The target, a MarR-type helix-turn-helix protein from Microbacteriaceae: MDFFDALVRYETDLWNAAATDLTRETGLGLGTLQALRVIARHSPASRVNELSRDLGITIGAASKFVDRLERDGMASRTPHPEDRRSSLIALTPAGEQARKDGEDSLARTLSRLIGDADVTAATAVLRALQMRLTVSDQGITA

The starting binder, a nanobody: QVQLQESGGGLVQAGGSLRLSCAASGNPIVIRIMGWYRQAPGKEREFVAAITIDGSPNYADSVKGRFTISRDNAKNTVYLQMNSLKPEDTAVYYCASWFMRYWGQGTQVTVSS

Computed backbone of the complex, before any changes:
């Protein structure tokens, strides 16, 4: 129970602190920055599925997120060449600038809050635990 | 704090041109991305154009080829050159800092047929 409580409290507090700094410095919401980062990471063939998977949200929620980004001039959709019912998602120049500015802000906050603490072992443990959740959800095989 | 002031709106005949200006002051990080949005009566506000600090633009499909966004960083001013205007371009045009945290008062553009 101590690990669970420490993880939940730390994640919540870190997220809130990073979101506060990010909004103050750039005007971005942290959820928006994470969506921009996912789209950029899967460019040029980013889809709603990648956004849903990487953010841990439903396909419908991811699609609404992309709609908002497009309405705001941050991202654009083009029809998928092989499947007219799906779209490729790309950042606009404004979206790419916002991503870079937001990553710079987030990096400054993480440097201030984590500093020179050695997080390598903790990161490895968290990745291993995350992998165990994925295997458990599938029920039978990895 | 960012302050935004639009100018250059007015009445113009279809096929005509107008040039909107937006003078911006405030925090440099907020000024890095500037945009134009518009709202017609009874419609939601819609994206028109945005420009990055290095001058890279992007446009809504409805205005591509007709509108050009530009900026003069020495004057902290963003421009929207609107050519080949149509009656459906009639709206209040707003300059906004990116992320839509700060908006100008708006300038009316009316395109008569």
């Amino acid at each position: 129970m101590d690990f669970f409580d420490a993880l939940v409290r730390y994640e919540t507090d870190l997220w809130n602190a990073a979101a506060t700094d990010l909004t103050r410095e750039t005007g971005l919401g942290l959820g928006t920055l994470q969506a921009l980062r996912v789209i950029a990471r899967h460019s040029p063939a980013s889809r709603v599925n990648e956004l849903s998977r990487d953010l841990g949200i439903t396909i419908g929620a991811a699609s609404k997120f992309v709609d908002r980004l497009e309405r705001d001039g941050m991202a654009s959709r083009t029809p998928h060449p092989e499947d007219r019912r799906s779209s490729l998602i790309a950042l606009t120049p404004a979206g790419e600038q916002a991503r870079k500015d937001g990553e710079d802000s987030l990096a400054r906050t993480l440097s201030r809050l984590i500093g020179d603490a050695d997080v390598t072992a903790a990161t490895a443990v968290l990745r291993a635990l995350q992998m165990r959740l994925t295997v458990s959800d599938q029920g039978i095989t990895a | 704090q960012v302050q935004l002031q639009e100018s250059g709106g007015g009445l113009v005949q279809a096929g005509g041109s107008l040039r909107l200006s937006c003078a911006a002051s405030g925090n440099p990080i907020v000024i890095r991305i500037m945009g134009w949005y518009r709202q017609a009566p009874g419609k939601e506000r819609e994206f028109v154009a945005a420009i990055t600090i290095d001058g890279s633009p992007n446009y809504a499909d409805s205005v591509k080829g007709r509108f050009t966004i530009s900026r003069d960083n020495a004057k902290n001013t963003v421009y929207l050159q609107m050519n080949s205007l149509k009656p459906e371009d009639t709206a209040v045009y707003y300059c906004a800092s990116w992320f839509m945290r700060y908006w100008g008062q708006g300038t009316q553009v009316t395109v008569s047929s």

The site combined the target's helix end and loop around Thr23–Gly27, the turn at Asp72–Met74, and the stretch from Thr92 to Asp101. The nanobody's CDR1 and CDR2 loops lay mainly against that last stretch, while CDR3 reached the other patches and framework residues Tyr37 and Phe47 met the turn. Residues are numbered sequentially along each chain, not by an antibody scheme.

All structures and binding outcomes here were computed, and none was checked by experiment. Each mutant was built on and compared with the best design so far, called the template.

## Positions 52 and 58

The first mutant had leucine in place of Thr52 and tyrosine in place of Asn58, both in CDR2. Thr52 had rested on the target's Pro93 and Gln97, while Asn58 touched Thr92 and Pro93 and hydrogen-bonded to the Gly73 backbone.

The pair was predicted to weaken binding. No reliable pose emerged, so crowding near Pro93 by the larger side chains is only a guess.

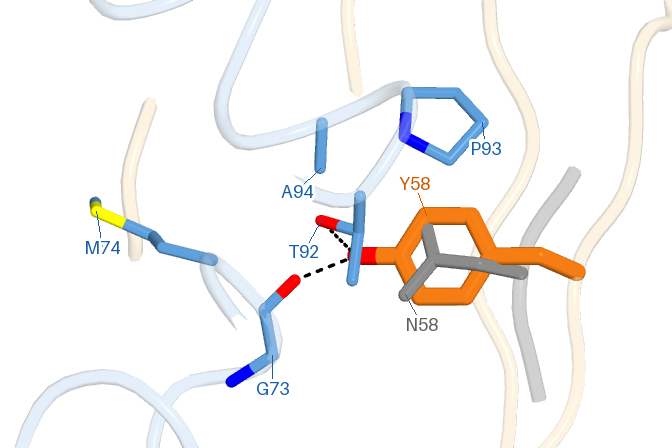
Tyrosine in place of Asn58 near Gly73, Thr92 and Pro93, with the old side chain gray, the new one orange and target residues blue. Each close-up shows one of several predicted models, with close polar atoms joined by dashes; some don't hold up in repeat predictions, and the text doesn't count them.

## Positions 99 and 101

In CDR3, leucine went in place of Phe99, which lay against the target's Gly27, Leu28 and Met74. Threonine went in place of Arg101, which hydrogen-bonded to the target's Thr23 backbone.

This was predicted to be damaging, and the binder could not be placed with confidence. Losing either the broad ring or arginine's reach might explain it.

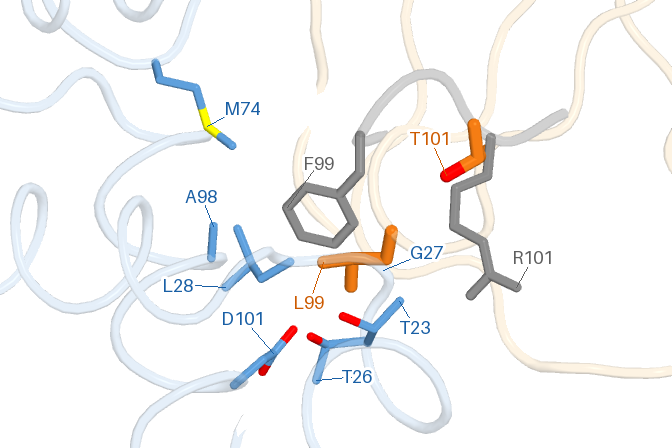
Leucine in place of Phe99 and threonine in place of Arg101, laid onto the template's pose near Thr23, Leu28 and Met74.

## Position 52

Glycine in place of Thr52 removed the side chain that met the target's Pro93 and Gln97.

Binding was predicted to weaken, and the pose became uncertain. Threonine probably supplied useful packing or steadied CDR2, since glycine leaves a gap and a looser backbone.

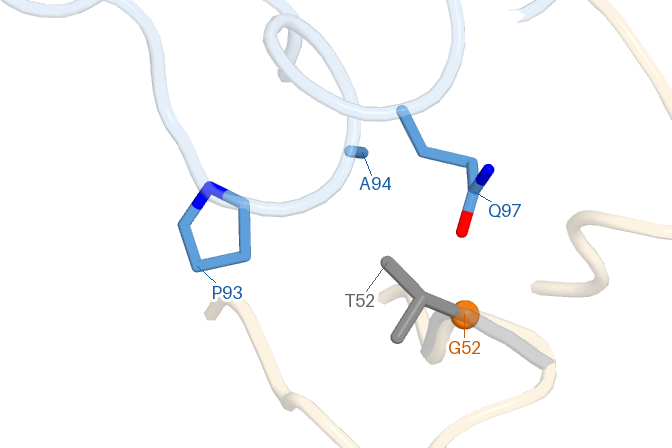
Glycine in place of Thr52, laid onto the template's pose beside Pro93 and Gln97.

## Positions 29 and 32

CDR1 received arginine in place of Ile29, which had no consistent target contact, and serine in place of Arg32, which formed a salt bridge with the target's Asp101.

The mutant was predicted to strengthen binding and became the template. Ser32 hydrogen-bonded to Asp101, the binder's Asn58 gained a bond to the Ala94 backbone, and Arg29 found no steady partner. A shorter residue at 32 may have let the surfaces settle closer, though neither substitution was tested alone.

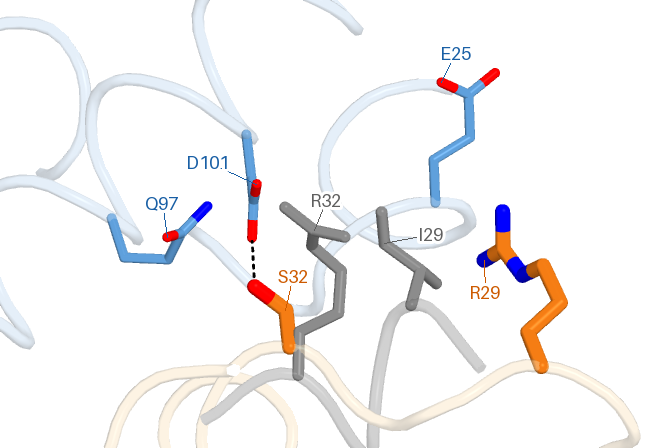
Serine in place of Arg32 and arginine in place of Ile29, with Glu25, Gln97 and Asp101.

## Positions 98 and 100

Next came glycine in place of Trp98, which by now only grazed the target's Glu25–Gly27, and leucine in place of Met100, which lay against Asp72.

The combination was predicted to be advantageous and was kept. Gly98 hardly met the target, and Leu100 stayed on Asp72. Elsewhere, the binder's Phe99 reached Thr26 and its Arg45 formed a salt bridge with Asp72, although its Arg29 neared the like-charged Arg108. Shedding an underused bulky ring may have helped CDR3 settle.

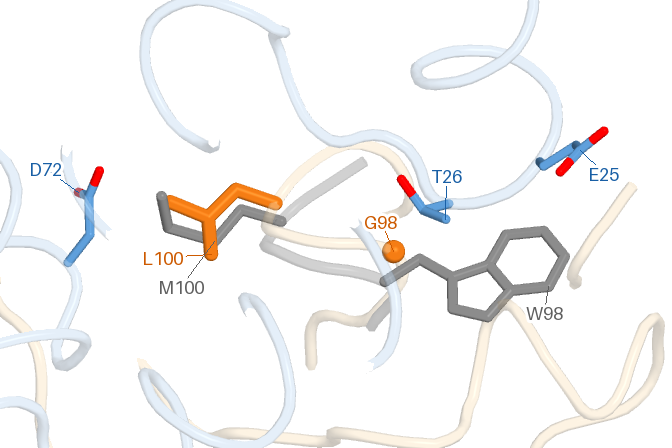
Glycine in place of Trp98 and leucine in place of Met100, with Glu25, Thr26 and Asp72.

## Position 33

Leucine was tried in place of Ile33, a CDR1 residue resting on the target's Ala94, Gln97 and Ala98.

It was predicted to be tolerated, with binding about unchanged, and was not adopted. Leu33 traded Gln97 for Met74, and the binder's Arg45 lost its salt bridge. This largely nonpolar patch apparently accepted either shape.

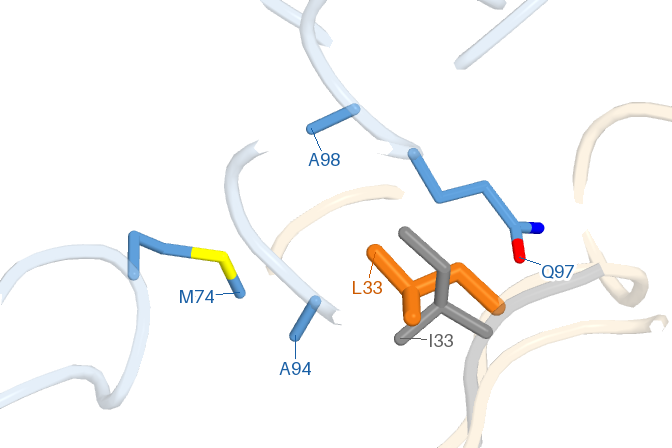
Leucine in place of Ile33, among Met74, Ala94, Gln97 and Ala98.

## Position 99

Tyrosine in place of Phe99 added a hydroxyl to the ring lying on the target's Thr26, Gly27, Leu28 and Ala98.

This substitution was predicted to strengthen binding and joined the template. Tyr99 kept that packing and hydrogen-bonded to the target's Asp101. The likely benefit was a polar partner for the carboxylate at no cost in ring contact.

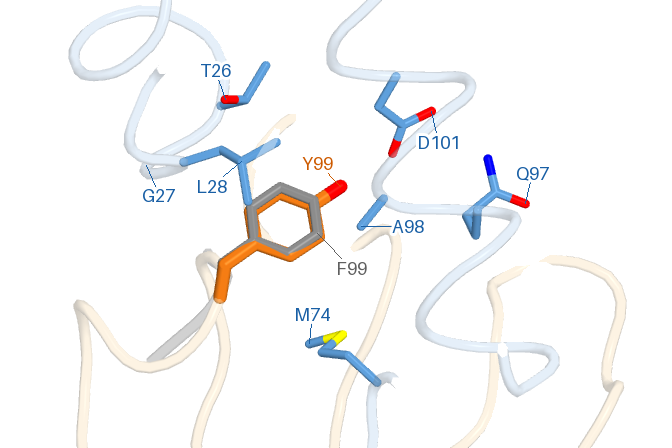
Tyrosine in place of Phe99, with Thr26, Leu28, Ala98 and Asp101.

## Positions 53 and 100

This mutant carried valine in place of Ile53, which made no lasting target contact, and tyrosine in place of Leu100, which touched the target's Asp72.

It was predicted to weaken binding sharply. Yet Tyr100 retained Asp72, hydrogen-bonded to its backbone and, like neighboring Tyr99, reached the target's Met74. These added contacts do not explain the loss.

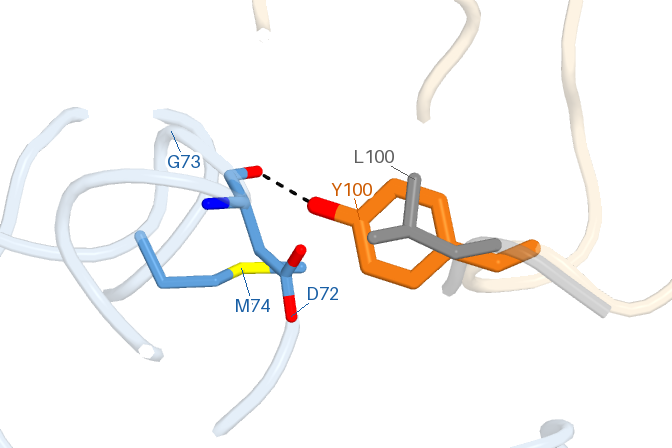
Tyrosine in place of Leu100, beside Asp72, Gly73 and Met74.

## Positions 29 and 52

Threonine went in place of Arg29, which sat near the target's Arg108, and histidine in place of Thr52, on Pro93 and Gln97.

The pair was predicted to be highly damaging and gave no trustworthy pose. Removing a like charge seems an unlikely cause. Given the earlier mutants at 52, suspicion falls on losing that compact threonine.

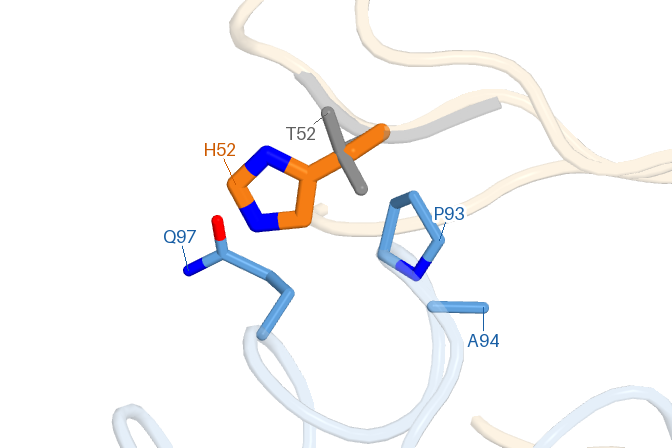
Histidine in place of Thr52, laid onto the template's pose near Pro93 and Gln97.

## Positions 29 and 99

Tyrosine in place of Arg29, the neighbor of the target's Arg108, came with lysine in place of Tyr99, which covered Thr26–Leu28 and Ala98 and bonded to Asp101.

Binding was predicted to weaken greatly, with no dependable pose. Lysine could in principle pair with Asp101, but its flexible chain probably made a poor stand-in for a flat ring. Position 29 may also have contributed.

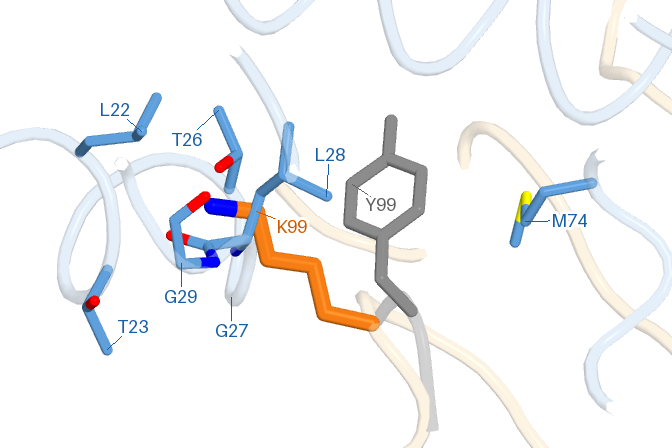
Lysine in place of Tyr99, laid onto the template's pose near Thr26, Leu28 and Met74.

## Position 99 again

Asparagine alone was put in place of Tyr99, the ring spanning the target's Thr26–Leu28, Ala98 and Asp101.

This was predicted to be severely damaging, and the binder's placement was unresolved. Asparagine can hydrogen-bond, but it likely lacked both the reach and the nonpolar surface this spot needed.

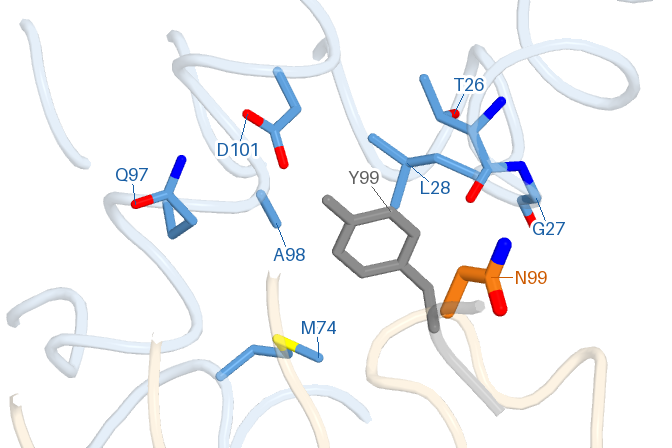
Asparagine in place of Tyr99, laid onto the template's pose with Leu28, Ala98 and Asp101.

## Position 101

The binder took aspartate in place of Arg101, its link to the target's Thr23 backbone.

The charge reversal was predicted to weaken binding. The new aspartate merely brushed Thr26 and Gly27. Backbone carbonyls at a helix end welcome hydrogen-bond donors, so a long, positive side chain plausibly fitted better than a short acid.

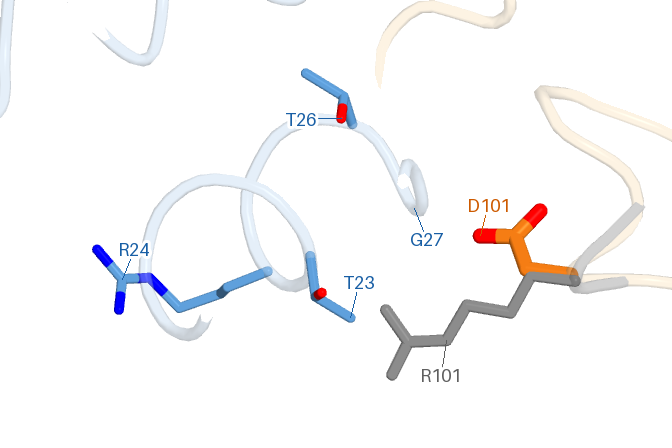
Aspartate in place of Arg101, near Thr23, Thr26 and Gly27.

## Position 30

In CDR1, leucine went in place of Val30, which leaned on the target's Thr26.

It was predicted to be advantageous and was carried forward. Leu30 touched the same residue, so no new partner explains the gain, though its extra length may have improved the fit.

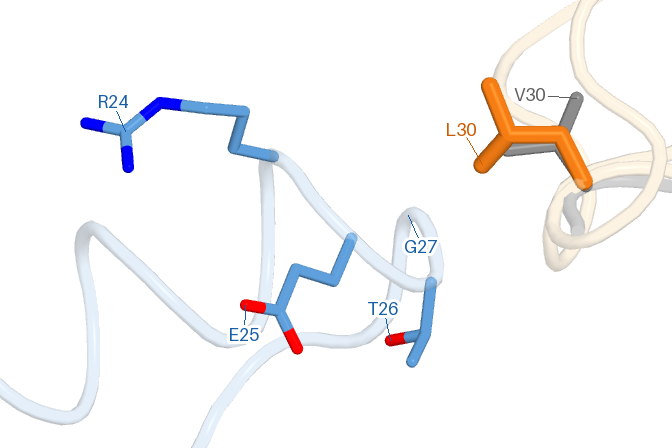
Leucine in place of Val30, beside Glu25 and Thr26.

## Positions 32 and 58

Threonine in place of Ser32 altered the partner of the target's Asp101. Glutamate in place of Asn58 altered the residue that bonded to the Gly73 and Ala94 backbones and touched Thr92 and Pro93.

Together they were predicted to weaken binding substantially, leaving no convincing pose. Glutamate cannot donate hydrogen bonds as asparagine does, a plausible cause, although threonine's extra methyl cannot be excluded.

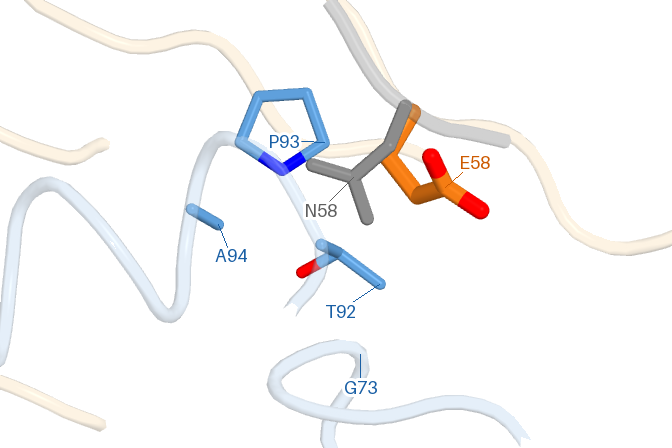
Glutamate in place of Asn58, with Gly73, Thr92, Pro93 and Ala94.

## Positions 98 and 99

Phenylalanine went in place of Gly98, which skimmed the target's Thr26 and Gly27, and asparagine in place of Tyr99. In this comparison's model, the tyrosine lay on the target's Leu28, Thr32 and Met74 and bonded to Asp72.

The mutant was predicted to be very damaging. Phe98 made only glancing contact, Asn99 touched Thr26 and bonded to it backbone to backbone, and the binder's Leu30 lost Thr26. A ring one position earlier apparently could not make up for the one at 99.

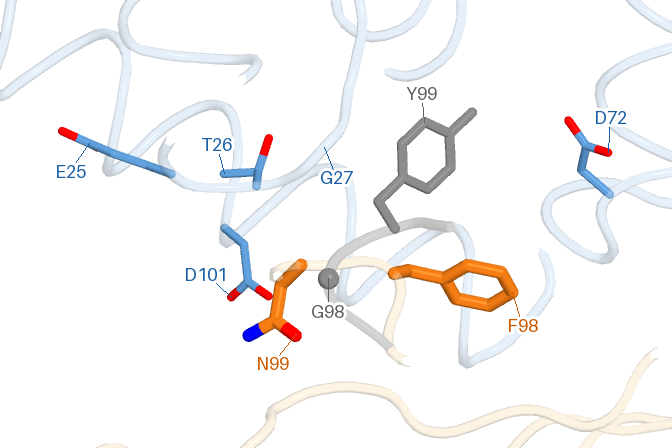
Phenylalanine in place of Gly98 and asparagine in place of Tyr99 near Thr26, Gly27 and Asp72, with the template laid onto the new pose.

## Positions 33 and 58

Methionine went in place of Ile33, on the target's Ala94, Gln97 and Ala98, and valine in place of Asn58, bonded to the Gly73 and Ala94 backbones.

Binding was predicted to weaken markedly. Met33 kept only Ala94, while Val58 touched Thr92 and Pro93 but made neither hydrogen bond. Those lost bonds are a likely factor, perhaps compounded by thinner packing at 33.

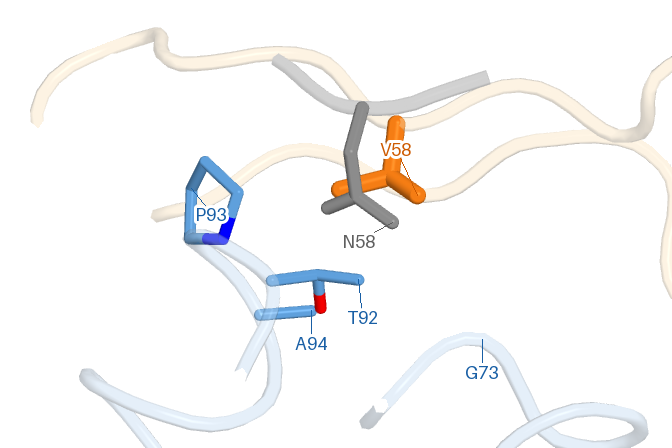
Valine in place of Asn58, with Gly73, Thr92, Pro93 and Ala94.

## Positions 33 and 53

Valine in place of Ile33 shortened the side chain on the target's Ala94, Gln97 and Ala98. With it came lysine in place of Ile53, which scarcely touched Gln97.

The pair was predicted to strengthen binding and was retained. Val33 held Ala94 and Gln97, and Lys53 had no stable contact. The binder's Tyr99 and Arg101 gained hydrogen bonds to the backbones of Ala98 and Gly27, respectively. The smaller valine may have allowed closer seating, but its effect was not isolated.

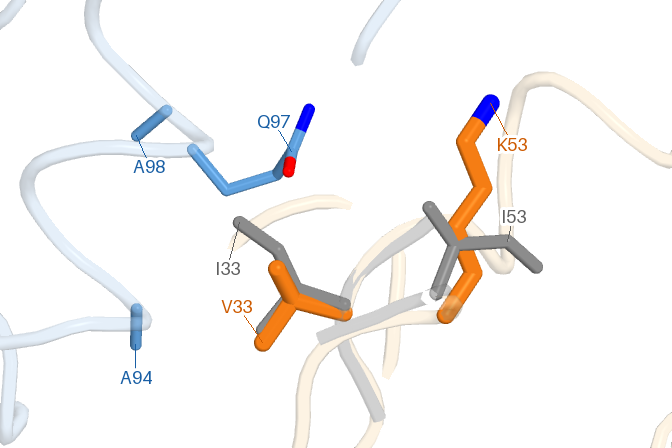
Valine in place of Ile33 and lysine in place of Ile53, with Ala94, Gln97 and Ala98.

## The resulting design

That mutant was the best overall, with a confidently modelled interface and far better predicted binding than the start. It carried Arg29, Leu30, Ser32, Val33, Lys53, Gly98, Tyr99 and Leu100.

Its sequence: QVQLQESGGGLVQAGGSLRLSCAASGNPRLISVMGWYRQAPGKEREFVAAITKDGSPNYADSVKGRFTISRDNAKNTVYLQMNSLKPEDTAVYYCASGYLRYWGQGTQVTVSS

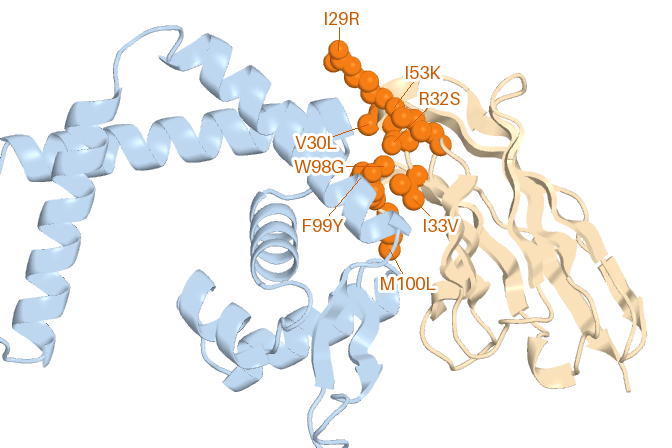
The final complex, with the target pale blue, the binder pale orange and side chains that differ from the start as orange spheres.

## What this target wants

The predictions favored an aromatic ring at binder position 99, best of all tyrosine, which covered the target's Thr26, Leu28, Met74 and Ala98 while bonding to Asp101. They also favored the compact Thr52 against Pro93, Asn58 bonding to the backbone of Gly73 and Ala94, and a long donor, Arg101, beside Thr23 and Gly27. Framework residues Tyr37 and Phe47, never varied, stayed against the Asp72 turn.

Around these, the preferred design used modest aliphatic side chains: Leu30 on the target's Thr26, Val33 on Ala94 and Leu100 on Asp72. Serine at 32 and glycine at 98 did well, though each arrived in a pair.

The predictions argued against nonaromatic residues at 99, glycine at 52 and an acid at 101. Less certainly, because they came from paired substitutions, they disfavored bulk at 52, tyrosine at 100 and any of the replacements tried for Asn58.